Designing a helical minibinder against ribosomal protein bS6

A protein surface made of strands and loops poses a chemical problem: a binder must cover nonpolar groups without crowding them or stranding nearby charges away from water. The target here was bS6, a protein of the bacterial small ribosomal subunit, and the binder had 87 residues. All structures and binding outcomes below were computed, and none was measured in an assay.

Target sequence: MPLYETMLIARQDLSPAQVDELAAGYAKIITDGDGTVLKTDNWGLKTLGYRIQKNKKGHYVLFNFDTQSPALLEMERLMRLSEDVLRYISVKVDAFAVEEEEPETTDEKKEAA

Starting binder: GIKKKLKRIKKIWKDYAKVNGISPSDVEKFLEMTEKELDQFFFRVEFEAIRAENKKKAKRRKRSYDLAKELVILALEVIKEKKKEAQ

Modelled complex:
Amino acid sequence: MPLYETMLIARQDLSPAQVDELAAGYAKIITDGDGTVLKTDNWGLKTLGYRIQKNKKGHYVLFNFDTQSPALLEMERLMRLSEDVLRYISVKVDAFAVEEEEPETTDEKKEAA
Amino acid sequence: GIKKKLKRIKKIWKDYAKVNGISPSDVEKFLEMTEKELDQFFFRVEFEAIRAENKKKAKRRKRSYDLAKELVILALEVIKEKKKEAQ
């Protein structure tokens, strides 16, 4: 089954309990679709990067899912409709392992070291 | 003006492309992005920066994040100026 990392940014004015409820609701969509929630990680209220005159902060929640894409897409559809979700993104990953492969293939200067 | 901002974008894109191991010529695709696409582009870069737990990864992703932020600000200003000219 594919693995996904999903990041959700919830609007600033939610309480921590409301953010937890929101996250649990999305996780339930995954488990109802026979997926597995490997991790739910509430990173708390953070300053957003530059936005076009939008919220200044948001609650960041990271999920790790082992799920088929239909369940993920349904979750994302509901996130898109929610007034509590400012942004979301899901990325298919292989195992949460590697991101350090940068330019070992043909890059320039890795000098050494 | 728009011309100066485009020149600045291309200059910053050279560094961004190098940091991310992508082609400098992809700046033309970046320049065609809508506001929604730019927002999504920046959000993906931000996500990668937040995921980086390793100190070395964090440095590279922070650099990528800083460059992407400047690129998006300039691109959004270009879009805004083009809309004013069309009104």

Each design was built on and compared with the reference, the best design so far. The first reference was the starting binder, which could not be placed reliably on the target.

1. E46I, in the binder's third helix, decreased predicted affinity. Replacing a carboxylate with a branched hydrocarbon left the binding mode unresolved, so no contacts could explain the loss.

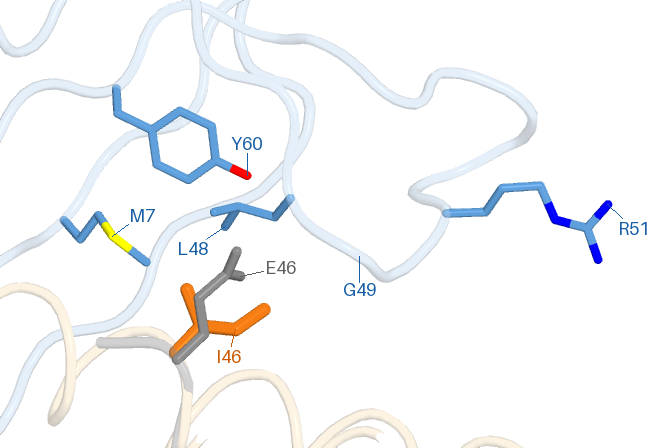
E46I near target M7, L48, G49, R51 and Y60, with the old side chain gray, the new one orange and target residues blue. These views use one predicted model apiece and draw its polar contacts as dashes; only those that persist from model to model count as bonds in the text.

2. D39N/R44D also came out behind in the prediction. These mutations neutralized one charge on helix 3 and reversed another, but without a reliable complex neither could be blamed. The starting binder remained the reference.

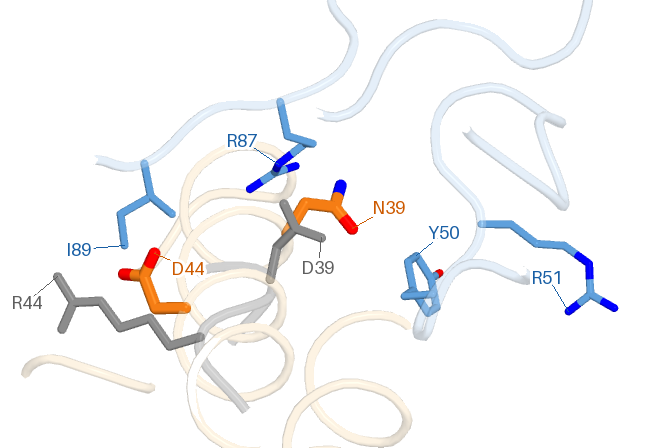
D39N/R44D with target Y50, R51, R87 and I89.

3. F41L/F43V increased predicted affinity and became the reference. A defined complex now emerged, with binder V43 against the target's strand residues M7, R87 and I89, while binder L41 made no lasting contact. Valine may have fitted where phenylalanine was too bulky, although the two mutations were not tested separately.

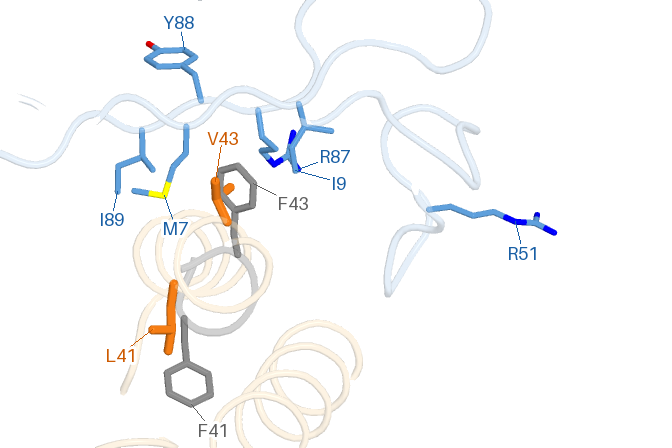
F41L/F43V with target M7, I9, R51, R87, Y88 and I89.

4. With V43Q/I50M, predicted affinity was far lower, and the complex lost its definition. Binder V43 had rested on target M7, R87 and I89, and binder I50 on target W43, K46 and Y60. Both were compact, branched side chains, so a polar amide at one site or a flexible methionine at the other could have spoiled the fit.

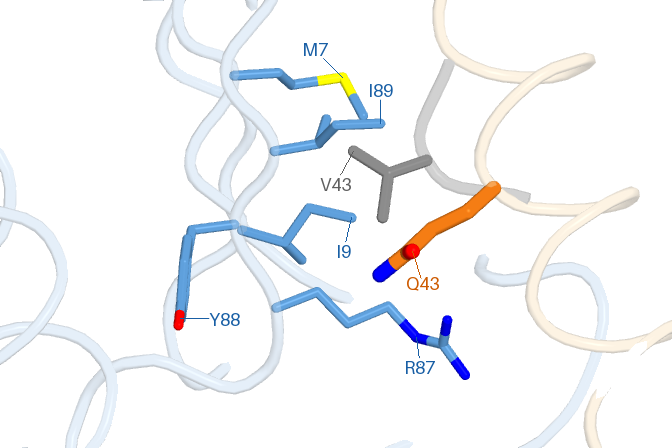
V43Q with target M7, I9, R87, Y88 and I89.

5. F47W/K55R/L76M was expected to reduce affinity. Binder F47 had nestled among target M7, W43, Y60, V61 and L62, and L76, on helix 4, had touched target Y50; binder K55 had no regular partner. The variant could not be placed reliably. The larger indole may have crowded the site at 47, though the other mutations may also have mattered.

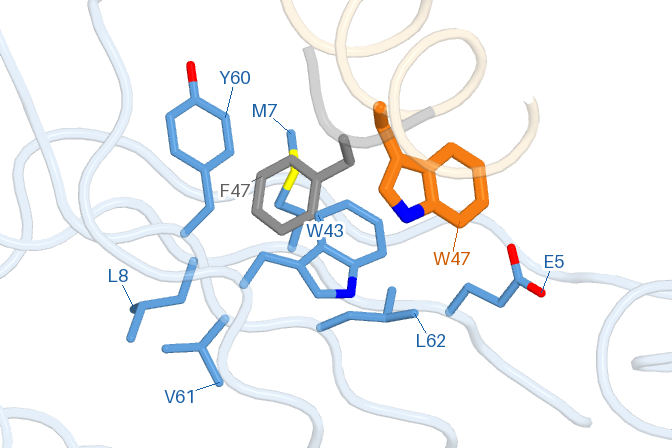
F47W with target E5, M7, L8, W43, Y60, V61 and L62.

6. Predicted affinity fell sharply with D39W/F47Y/I50Y, and again no clear binding mode remained. Binder D39 had formed a salt bridge with target R87 and a hydrogen bond with target Y50. The design removed that carboxylate while enlarging the nonpolar contact residues F47 and I50, plausibly more bulk than this face could accept.

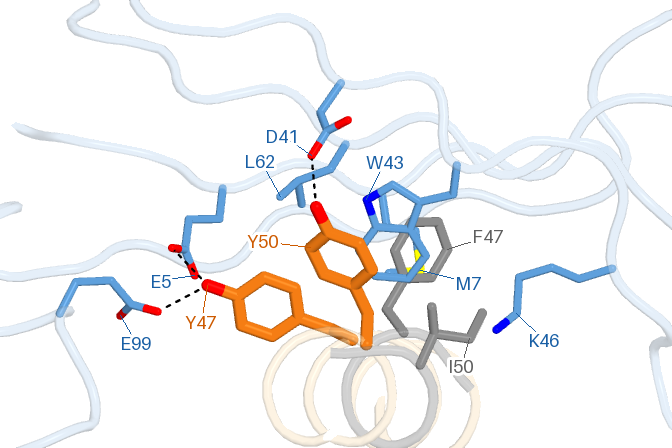
F47Y/I50Y with target E5, M7, D41, W43, K46, L62 and E99.

7. K57Y, in a binder loop, came out ahead in the prediction and was carried forward. The lysine had no steady partner, whereas the tyrosine lay against P103 in the target's acidic tail, a reasonable pairing of an aromatic face with a proline ring. The binder also shifted, bringing its F42 onto target L48, so the benefit may have been partly indirect.

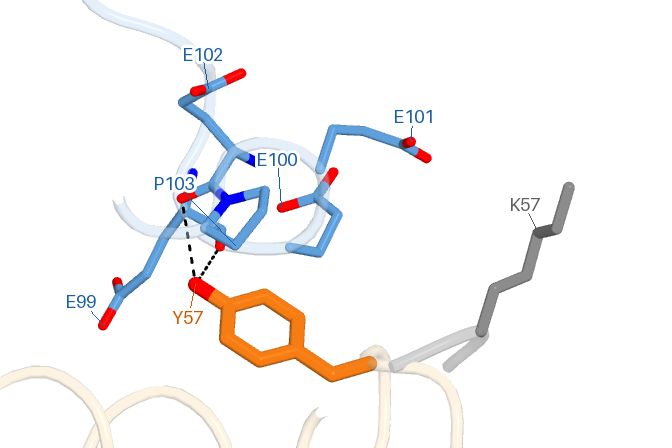
K57Y with target E99, E100, E101, E102 and P103, the old binder overlaid on the new pose.

8. D39Y lowered predicted affinity. The tyrosine lay against target Y50 and R87, and binder F42 reached target G49 as the complex adjusted, but the aspartate's salt bridge to R87 was gone. In this background, the added packing apparently did not repay that loss.

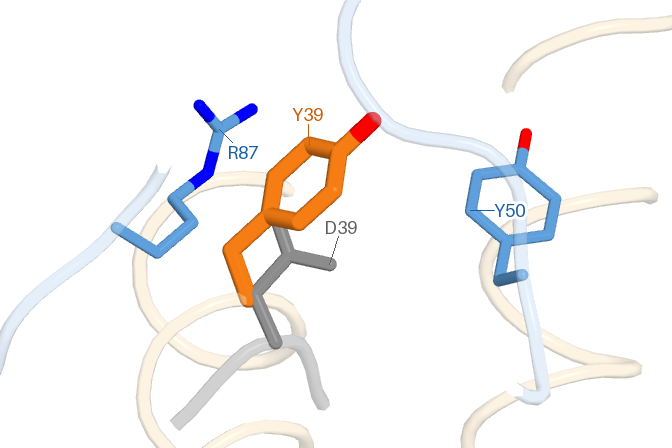
D39Y with target Y50 and R87.

9. R51G/Y57F fell behind the reference in the prediction. Binder R51 had paired with target E5 and leaned on W43; glycine lost the salt bridge and only grazed W43. Binder F57 met target V98 instead of P103, and binder F42 moved from target L48 to G49. The lost charge pair and glycine's poor helix propensity were plausible causes, but were not isolated.

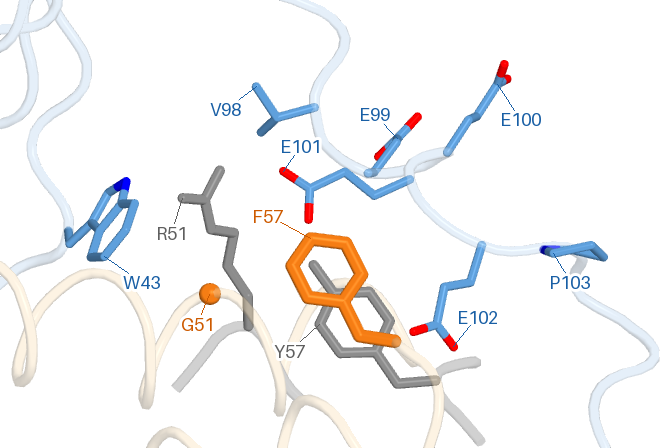
R51G/Y57F with target W43, V98, E99, E100, E101, E102 and P103.

10. For V43M, predicted affinity was lower. Methionine touched the same target residues as valine had in this reference: M7, I9, R87, Y88 and I89. However, the binder shifted, its F42 losing target L48 and its F47 losing target L8 and V61. The longer side chain probably kept its neighbors from seating fully.

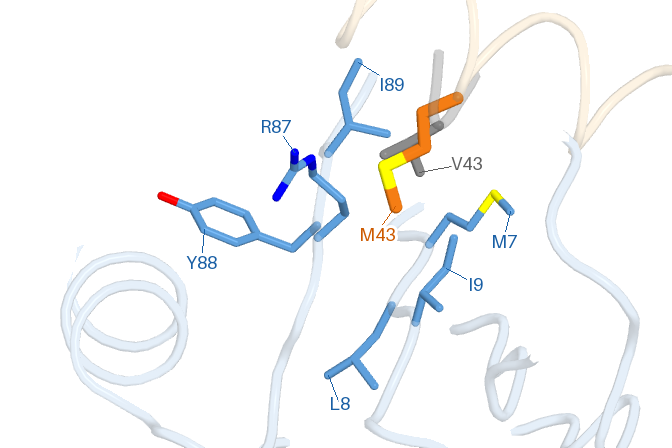
V43M with target M7, L8, I9, R87, Y88 and I89.

11. L41I/Y57M left predicted affinity about the same, and the reference was kept. Neither side chain at binder position 41 engaged the target consistently. M57 lost the tyrosine's contact with target P103, while binder R44 gained one with target M7. Either these changes offset each other or the proline contact mattered little.

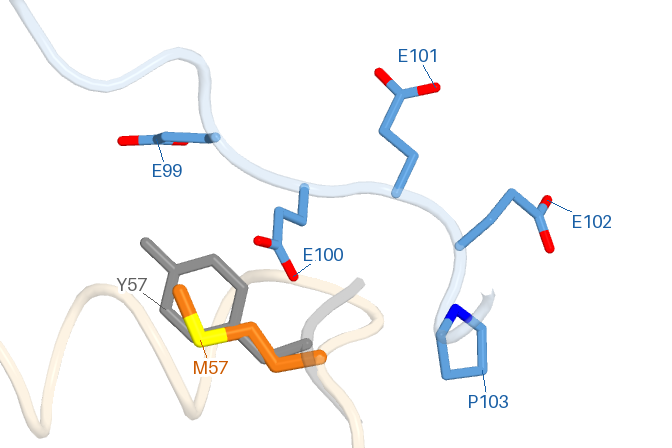
Y57M with target E99, E100, E101, E102 and P103.

12. V43E/R44V was expected to reduce affinity greatly. Binder R44 had lain along target I89, V91 and T106 and formed a salt bridge with E108. Valine offered neither that reach nor that charge, and glutamate at 43 would have brought a carboxylate to the nonpolar patch around target M7, I9 and I89. Either could explain why no well-defined complex formed.

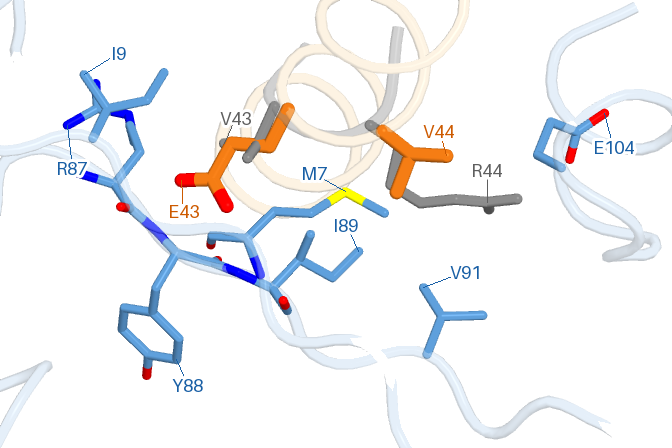
V43E/R44V with target M7, I9, R87, Y88, I89, V91 and E104, the variant overlaid on the earlier design's pose.

13. Predicted affinity decreased with E46Q/F47Y, despite new hydrogen bonds. Binder Q46 kept the glutamate's bond to target Y60 and added one to the backbone of target L48. Binder Y47 bonded to target E5 and retained M7 and L62, but left L8, I9, W43, Y60 and V61. Binder F42 and V43 also lost target L48 and M7, respectively. The hydroxyl may have drawn the ring out of its nonpolar seat.

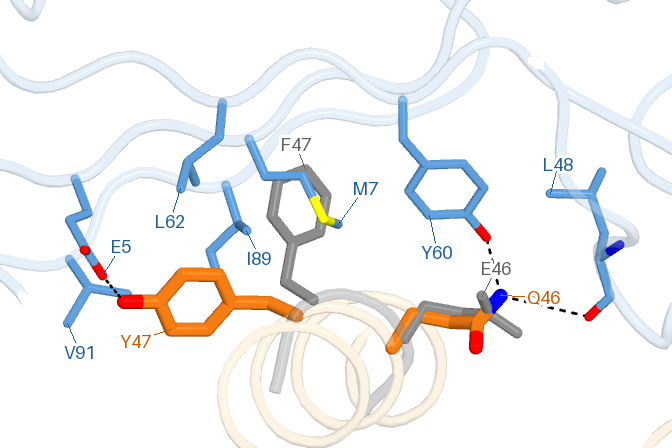
E46Q/F47Y with target E5, M7, L48, Y60, L62, I89 and V91, the old binder overlaid on the new pose.

14. E48P/L76V came out far behind in the prediction, with no dependable placement. Binder E48 had sat close to the like-charged target E5, but proline, which lacks a backbone NH, probably disrupted helix 3 right beside F47. Shortening binder L76 may also have cost its contact with target Y50.

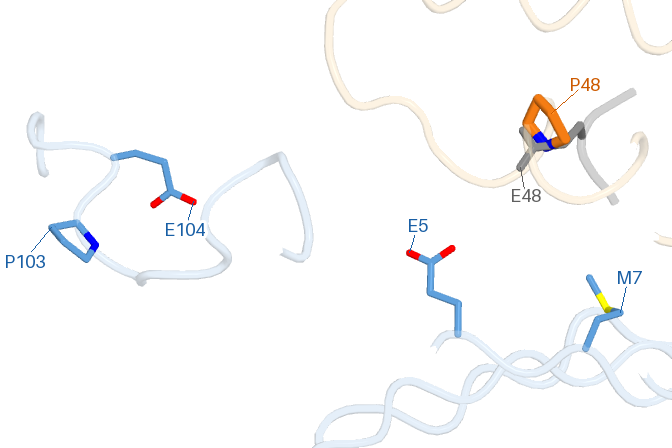
E48P with target E5, M7, P103 and E104.

15. E46N raised predicted affinity and became the reference. Like glutamate, asparagine touched and hydrogen-bonded to target Y60. As the binder shifted, its R44 lost target V91 and its R51 lost target W43, so the contacts did not explain the gain. A short, neutral amide may simply have cost less to shield from water than a carboxylate.

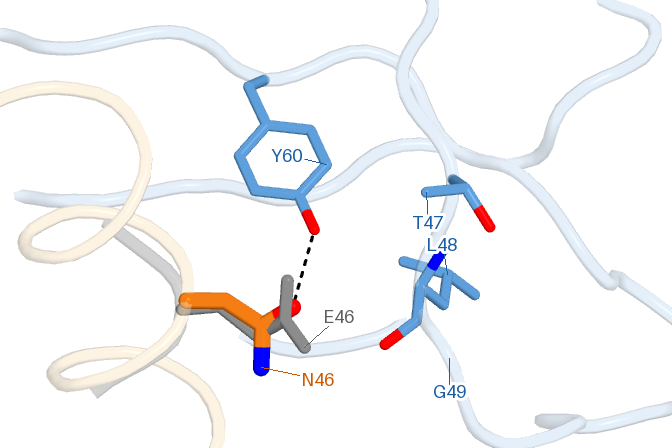
E46N with target T47, L48, G49 and Y60.

16. With D39Y/Q40K/A49K, predicted affinity was higher, and all three mutations were carried forward. Binder Y39 gave up the salt bridge to target R87 but lay against Y50, I52 and R87. Binder K40 touched target I89 as glutamine had, and K49, like the alanine, had no lasting partner. Binder N46 and K69 gained hydrogen bonds to the target's L48 backbone, and binder R44 regained target V91. Since D39Y alone had fallen behind in design 8, the result probably depended on the added lysines or on N46.

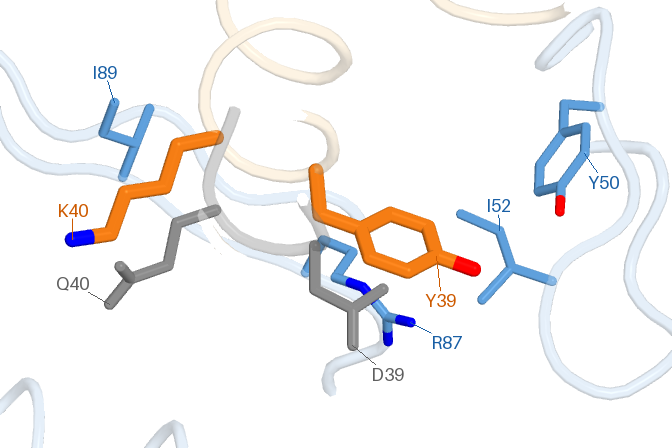
D39Y/Q40K with target Y50, I52, R87 and I89.

17. E32K/N54K was expected to enhance affinity and replaced the reference. Position 32, on binder helix 2, made no steady contact before or after, and binder K54 only brushed target W43, where the asparagine had no regular partner. Direct contacts explained little; added positive charge may have suited this acidic target.

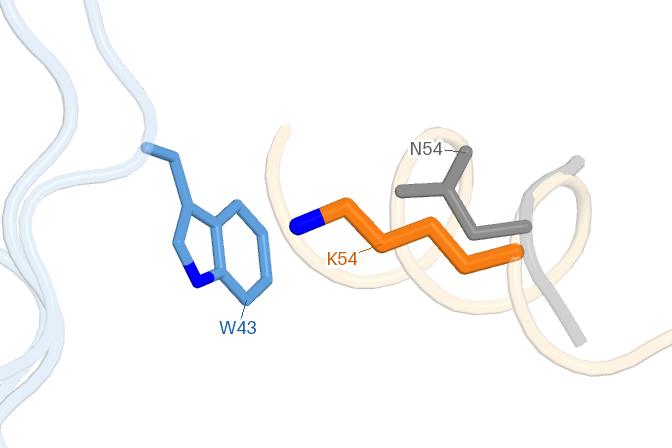
N54K with target W43.

18. D66K, on helix 4, left predicted affinity essentially unchanged and was not kept. Neither side chain engaged the target, and binder K69 lost its hydrogen bond to the target's L48 backbone. Extra positive charge was therefore not helpful everywhere.

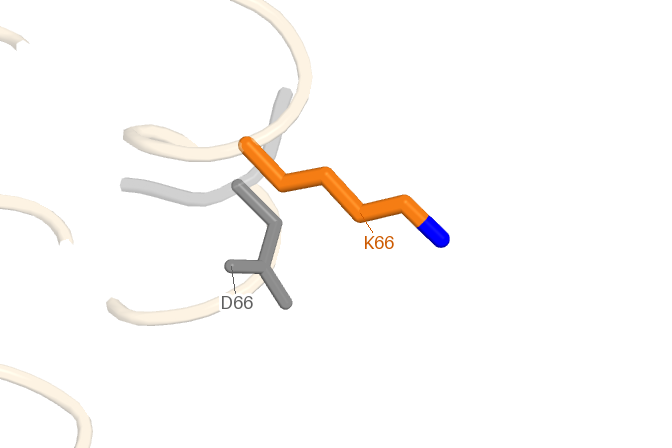
D66K, with no target residue near enough to draw.

Design 17 was the best overall. It carried E32K/D39Y/Q40K/F41L/F43V/E46N/A49K/N54K/K57Y and came out far ahead of the starting binder in the prediction, with a confidently modelled interface.

Final binder: GIKKKLKRIKKIWKDYAKVNGISPSDVEKFLKMTEKELYKLFVRVNFEKIRAEKKKYAKRRKRSYDLAKELVILALEVIKEKKKEAQ

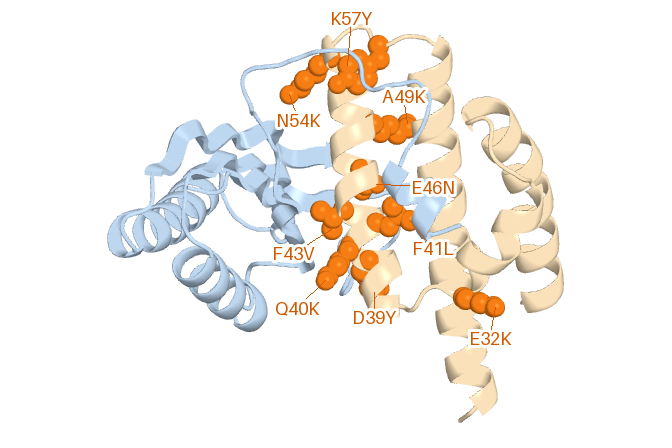
The final complex, with the target pale blue, the binder pale orange and side chains that differ from the start as orange spheres.

For this target, the predictions favored an intact helix 3 laying closely fitted nonpolar side chains across the strands. That meant a compact valine at binder 43 against target M7, I9, R87 and I89, phenylalanine at 47 among target M7, W43, Y60 and L62, and isoleucine at 50 against target W43, K46 and Y60. The target's loop from L48 to I52 was covered by binder Y39, F42, I73 and L76, although tyrosine at 39 was favored only in combination.

Around this core, the predictions favored a short amide at binder 46, bonding to target Y60 and the L48 backbone, and basic residues facing acidic ones, as binder R51 and K55 faced target E5 and E99. They argued against longer or polar side chains at 43. Enlarging 47 or 50, shortening R44, and putting glycine or proline in helix 3 also appeared unfavorable, though each was tried only alongside other mutations.